# A two-helix minibinder on a charged face of a tautomerase

The surface covered on this Bacteroidota tautomerase is mostly helical, with a loop along one edge. Acidic side chains run through its middle, lysines stand at its margins, and leucine and isoleucine supply small nonpolar patches.

Target sequence: MPLVRIDVIEGRSDKELTLLADTIQEVLIETFAAPELDRYQVIHEHRKGLIKALDTGLGYKRTDQLVLLQITHQGRNRQQKEKMYAAMSQKLEKIGISPTDLIISLIENNKEDWSFGLGRAQFLTGEL

Starting binder: GPSEEDEERFFYYYEKAYPLISAGKQAAIAAAEAAVRSMSGILSEKQQRRRIARERQRIRAAFSAIRDAVLEFLRERFMQ

This is the structural model for those sequences.
């Protein structure tokens, strides 16, 4: 049940953004056991200069192709996270995004922290 | 870099291919699940879940490789 915030700098076409989002979702299906129907993505484009990203001293160079992912998830373990980071980096590289332009942060929450509509928490009502 | 015309051809073929790959994957998963569930007189529920999980993994890996190959071909052809 991942929710993905995709933050990028402006410059990609709508079709390039769709390819990016499709690729991210494929990785989550494969590595986070996301059901095929669990696609929740928000794409945010920012003017140049409005994403401030350094490298924490690791020696990485960021470009305007930077992709910042924030993924809210329920209970993925360390092994799943490590596999996801590696697969995300590999698949995004295949569509032209340098591994040093990819930043991922995860937020874990609980089943009661989700409402998919109708003012209900569907994991609590038994609907999910 | 790629010409505007080459980029248009890349996305033209990607947009045609991706839904077919996705639909094929979903159909293959559904068929494999149905096949395993039809064996309920032979397999326990636990055995069925194990086989379904294995089949999903195998099918997802196969279609992931297909998607990667299609993208690699399109990038080599149009996005040099």

All structures and effects described here come from computation, not experiment. Each step makes one or more replacements in the incumbent, the best binder so far.

## The target's lysines and central helix

Step 1. If S64A and D68I are applied to the binder, binding is predicted to go down. On the binder's second helix, S64 hydrogen-bonds to target E30 and K91, while D68 forms salt bridges with target K91 and K94. Nonpolar side chains can do neither, which may be why the variant cannot be placed reliably on the target. The starting design stays.

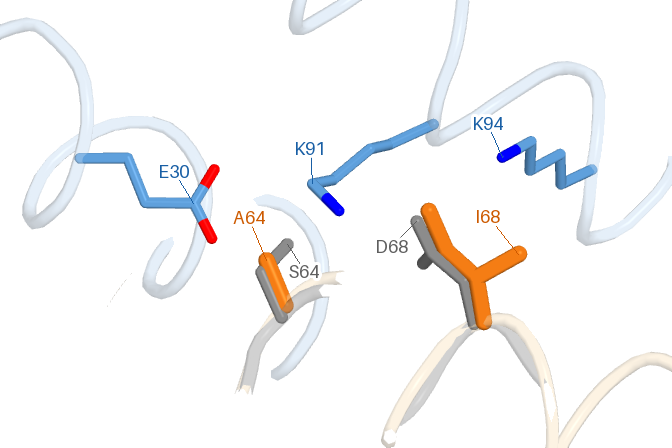
S64A and D68I laid onto the earlier pose, with old side chains gray, new ones orange, and target E30, K91 and K94 blue. Dashes in these pictures mark polar contacts in a single prediction; the text counts only contacts that most of the models share.

Step 2. If E15D is made, the binder is expected to bind the target worse. E15, on the binder's first helix, lies against target K15 and pairs with its charge. Aspartate is one methylene shorter and may reach less well, though the variant has no dependable pose to confirm this. It is dropped.

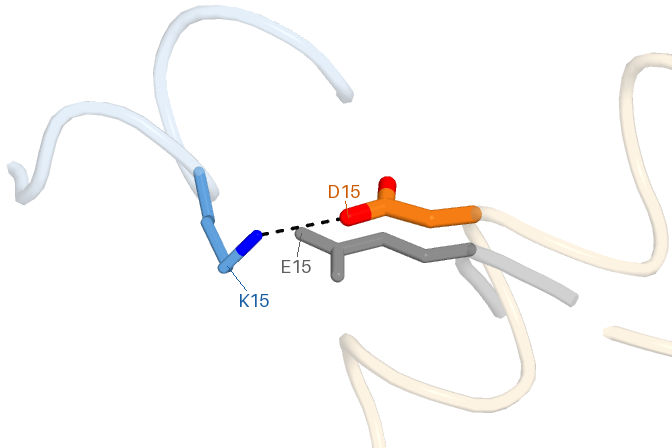
E15D beside target K15.

Step 3. If the binder undergoes R67E, its complex is predicted to form less readily. R67, on the second helix, hydrogen-bonds to target T23 and rests against T23 and E26. Glutamate would bring negative charge to an acidic patch, so repulsion is a plausible cause. No clear binding mode emerges, and the incumbent stands.

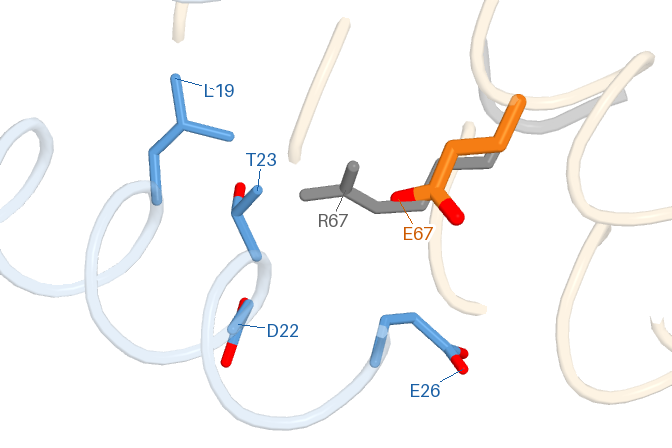
R67E with target L19, D22, T23 and E26.

Step 4. The computed reading of D68L with L71N is a probable loss in affinity. The pair removes the carboxylate facing target K91 and K94 and puts a polar amide where binder L71 meets target L19. Either mismatch could matter, and the variant's placement is uncertain. Neither replacement is kept.

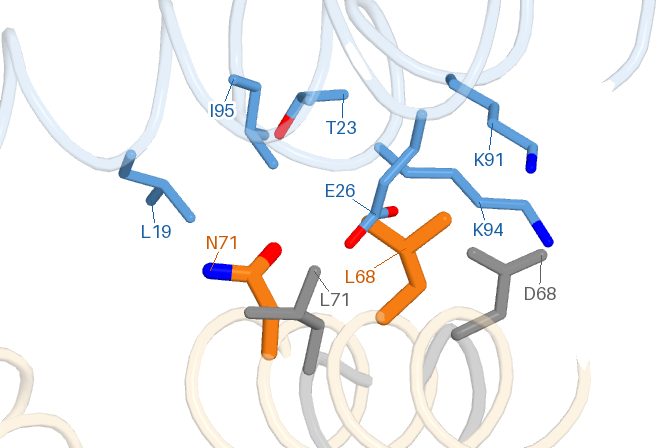
D68L and L71N with target L19, T23, E26, K91, K94 and I95.

## The acidic edge beside the loop

Step 5. The binder bearing K25R far outperforms the incumbent in predicted binding. On the first helix, K25 forms a salt bridge with target E26. R25 keeps it, also reaches E36 in the target's loop, and lies against target I29. The longer side chain and broad guanidinium group appear well suited to spanning these carboxylates.

Elsewhere, binder S22 gains a hydrogen bond to target E36, binder R60 trades its bridge to E36 for contact with target A33, and binder L71 eases away from target L19. This variant becomes the incumbent.

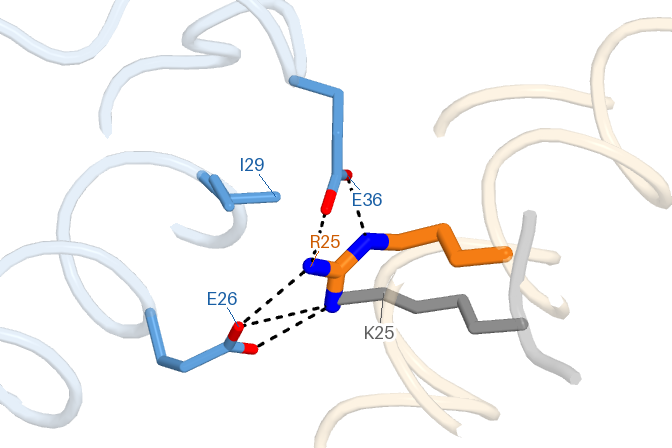
K25R with target E26, I29 and E36.

Step 6. For the S22T variant, modelled binding persists essentially unchanged. Serine on the first helix hydrogen-bonds to target E36, whereas threonine only grazes target E26 and E36. That bond therefore seems to contribute little, as is common where water competes for the same groups. The incumbent keeps S22.

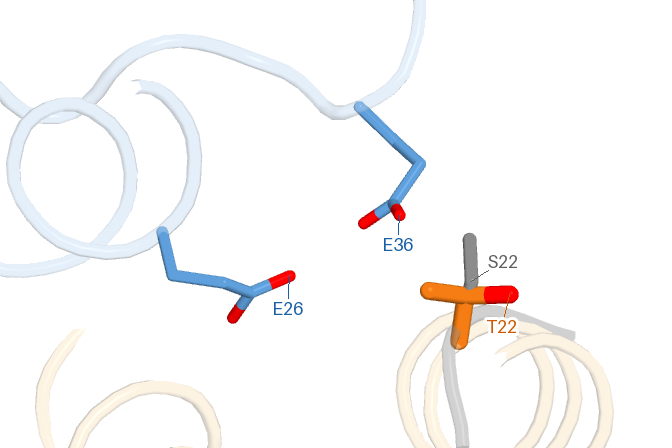
S22T near target E26 and E36.

Step 7. If R25L and D68Y are applied, predicted binding goes down sharply. Leucine cannot bridge target E26 and E36, and tyrosine lacks the charge that binder D68 offers target K91. Lost charge pairing on both helices may explain why no trustworthy pose is found. The pair is discarded.

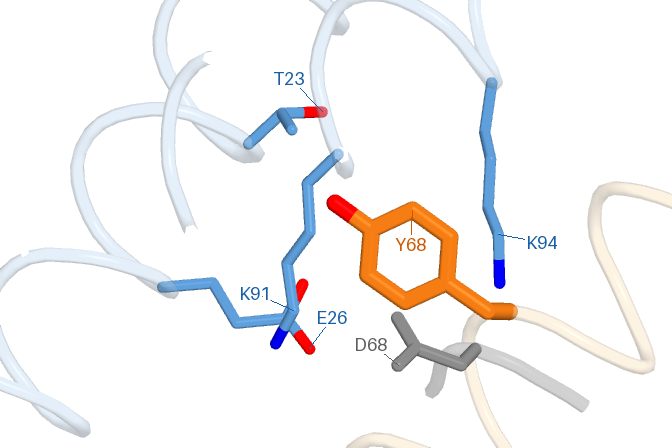
D68Y with target T23, E26, K91 and K94.

Step 8. If Q26G and S64H are made, the binder is expected to bind far worse. Binder Q26 rests against target E36, and binder S64 sits close to target E30, hydrogen-bonding to it and to K91. Glycine removes a side chain and can loosen a helix, while histidine may crowd the serine's site. The modelled complex is too uncertain to distinguish these effects, and the incumbent remains.

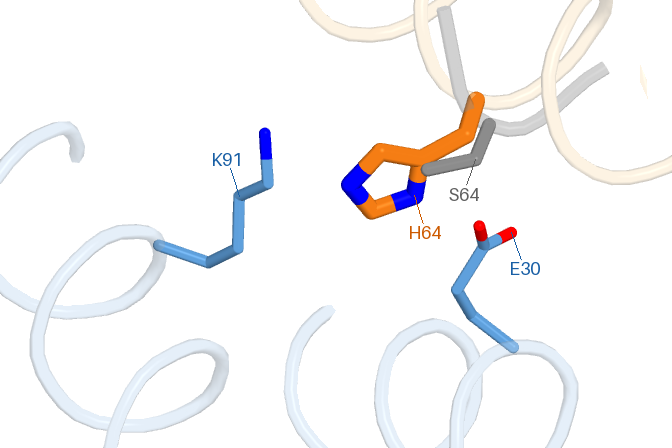
S64H beside target E30 and K91.

## Across the middle of the interface

Step 9. If the binder undergoes Y18R and R60V, its complex is predicted to form more readily. On the first helix, Y18 lies over target D22 and E26 and hydrogen-bonds to E26. R18 instead forms a salt bridge with D22, although it approaches the like charge of target R39. On the second helix, R60 contacts target I29 and A33, whereas the compact V60 meets I29 and E30.

Binder R56 also gains contacts with target A33 and the I29 backbone, while binder E15 leaves target K15 and comes near the acidic D22. Both replacements are carried forward, though this step cannot apportion the gain.

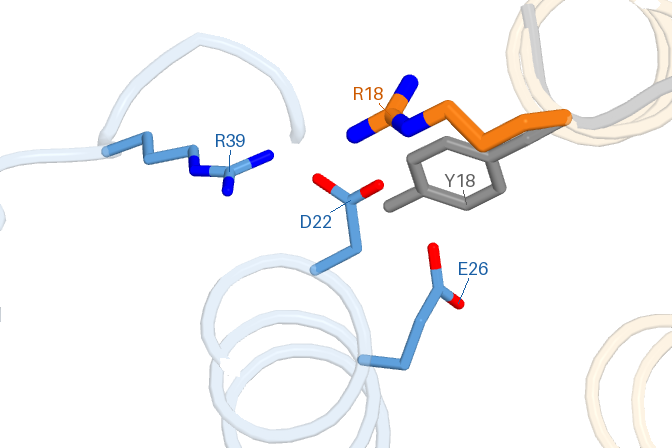
Y18R with target D22, E26 and R39.

Step 10. The computed reading of R18G is probably no real difference in affinity. Glycine gives up the bridge to target D22 and makes no lasting contact, but the like-charge encounter with target R39 ends and binder E15 pairs with target K15 again. The arginine's benefits and costs may roughly cancel. The incumbent retains R18.

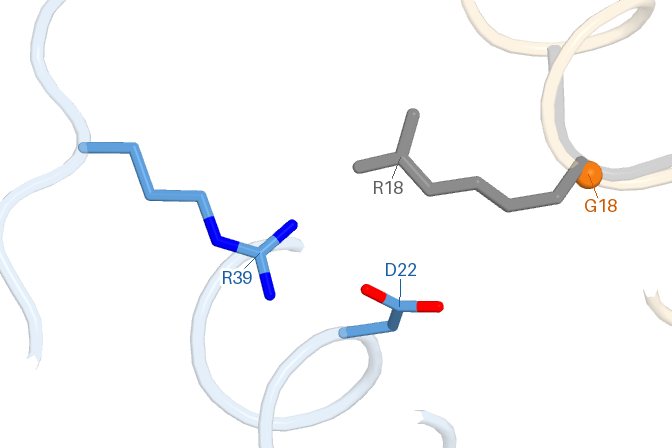
R18G near target D22 and R39.

Step 11. The binder bearing F11M and D68S underperforms the incumbent in predicted binding. The F11 ring, on the first helix, covers target K15, E16 and L19, whereas methionine contacts only K15. Binder F10 also loses target L19. Binder S68 merely brushes target K91, where aspartate pairs with K91 and K94. Reduced nonpolar burial and lost charge pairing could both contribute, and neither replacement is kept.

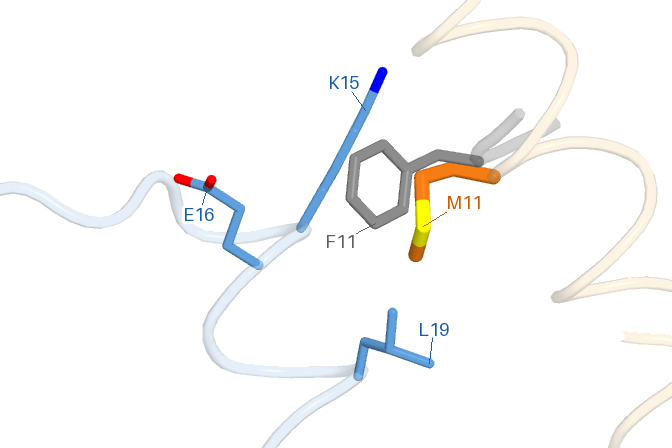
F11M with target K15, E16 and L19.

Step 12. For the variant with Q26I and R56I, modelled binding deteriorates greatly. Binder Q26 lies against target E36, while R56, on the second helix, contacts target A33 and hydrogen-bonds to the backbone of I29 and A34. Isoleucine is shorter and has no side-chain donor, so the hold on the loop plausibly suffers. No reliable pose results, and the incumbent stands.

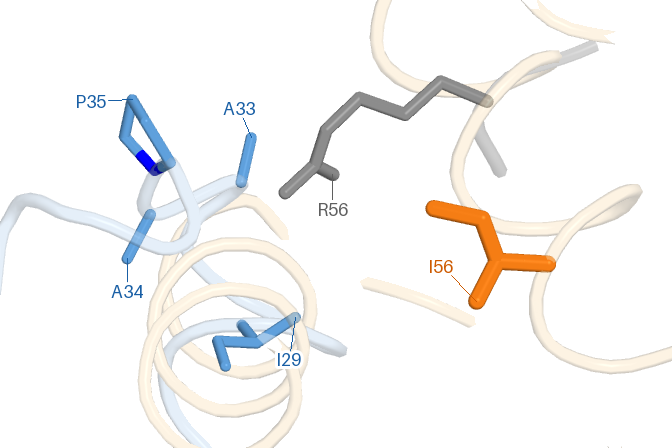
R56I laid onto the earlier pose, with target I29, A33, A34 and P35.

Step 13. If R18Y and S22T are applied, binding is predicted to go up. Tyrosine gives up the salt bridge to target D22, but again covers D22 and E26 and hydrogen-bonds to E26, with no positive charge near target R39. Binder E15 regains its bridge to target K15, and binder T22 lacks serine's hydrogen bond to target E36.

Since S22T alone makes little difference in step 6, tyrosine is the likelier source of the gain, although that comparison uses a different background. Both replacements enter the incumbent.

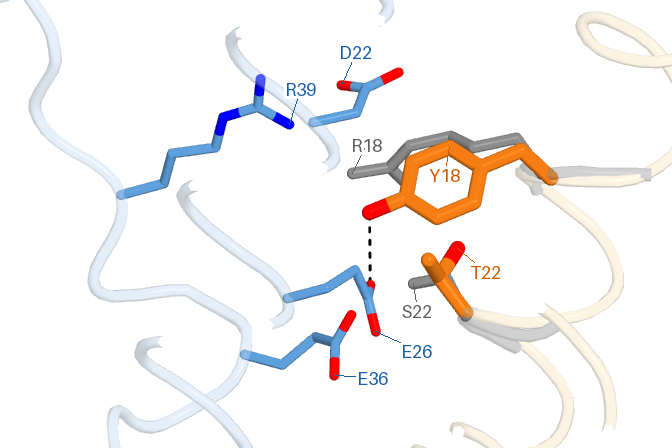
R18Y and S22T with target D22, E26, E36 and R39.

## The nonpolar patches and their polar neighbours

Step 14. If F10I and R67L are made, the binder is expected to bind far worse. Binder F10 rests on target L19, while I10 finds no steady partner. Binder L67 still touches target E26 but loses the arginine's hydrogen bond and packing with T23, along with a charge suited to this acidic area. Binder E8 takes over from E15 at target K15, apparently without making up for these losses. The pair is rejected.

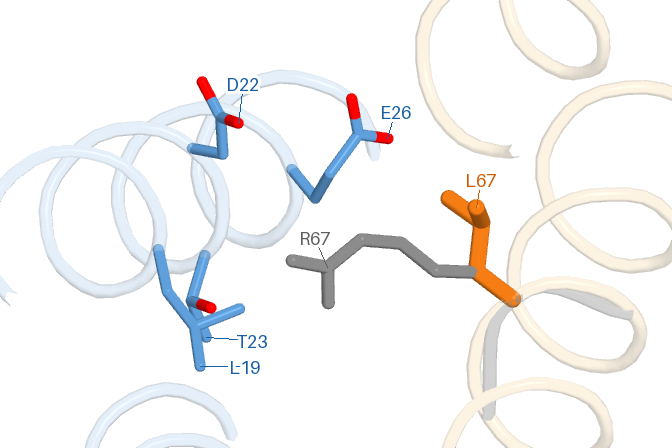
R67L with target L19, D22, T23 and E26.

Step 15. If the binder undergoes F11Y and V60L, its complex is predicted to form less readily. Tyrosine covers target K15, E16 and L19 just as phenylalanine does, so its contacts do not explain the decline. Binder L60 keeps target I29 but loses E30, while binder R25 and R56 stop packing against target I29 and A33 respectively.

The larger leucine may disturb its neighbours, but the evidence is mixed, since binder Q26 and D68 gain polar contacts with target E36 and K94 respectively. The incumbent is unchanged.

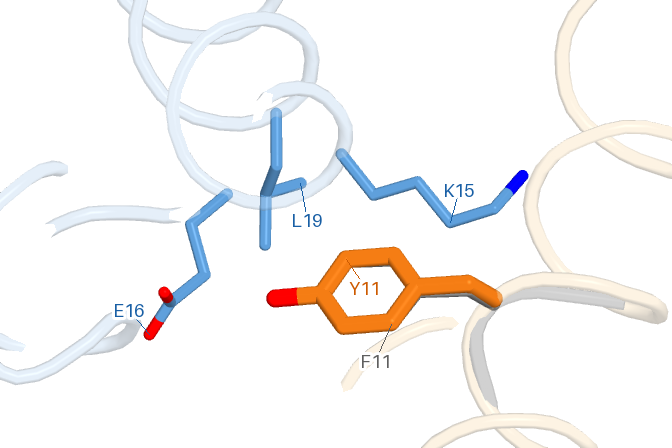
F11Y with target K15, E16 and L19.

Step 16. The computed reading of R25Y with L71F is probably a large loss in affinity. Tyrosine lies against target E36 but forfeits the salt bridges to E26 and E36 and the contact with I29. Binder Y18 also loses target E26. Where binder L71 only skims target L19, F71 settles against L19 and I95, though binder F10 loses L19. The added packing seems unable to offset the disrupted polar network, and neither replacement is kept.

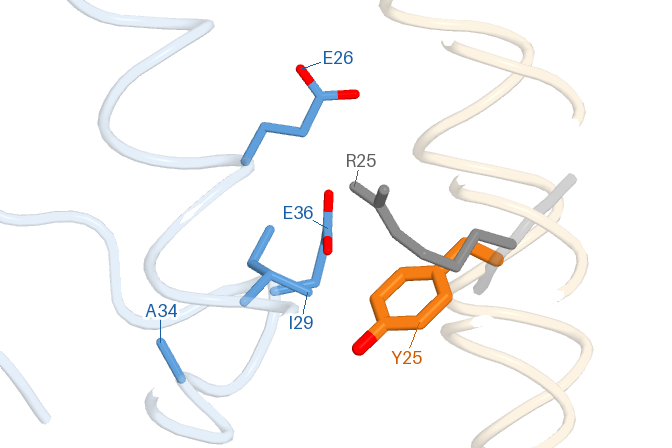
R25Y with target E26, I29, A34 and E36.

## The interface as a whole

The best design is the incumbent from step 13. It differs from the start by S22T, K25R and R60V, has a confidently modelled interface, and is predicted to bind far better.

Final binder: GPSEEDEERFFYYYEKAYPLITAGRQAAIAAAEAAVRSMSGILSEKQQRRRIARERQRIVAAFSAIRDAVLEFLRERFMQ

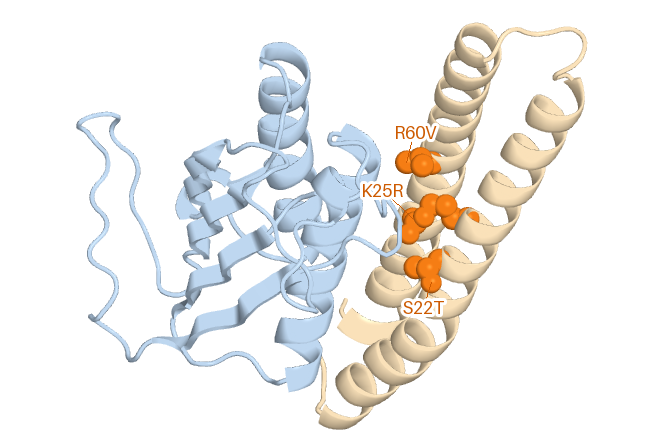
The final complex, with the target pale blue, the binder pale orange, and side chains that differ from the start as orange spheres.

The predictions favor a binder that meets this target's acidic middle with long hydrogen-bond donors. The clearest preference is for arginine at binder position 25, spanning target E26 and E36. Arginine is also favored at 67, against target T23 and E26, and tyrosine probably at 18, over target D22 and E26. Binder Y14 hydrogen-bonds to D22 as well, but is never varied. At position 15, facing target K15, glutamate is preferred to aspartate, while position 22 accepts serine or threonine.

The other preferences rest on paired replacements and are less certain. They point to phenylalanines at binder positions 10 and 11 over target L19, a compact valine at 60 against target I29 and E30, and glutamine at 26 and arginine at 56 along the target's loop. Near target K91, they favor a small hydroxyl side chain at 64 and a carboxylate at 68.

The predictions argue against negative charge at binder position 67, and against exchanging the polar side chains at 25, 56, 67 or 68 for hydrophobic ones. They favor reserving nonpolar side chains for the target's small nonpolar patches and matching its charges around them.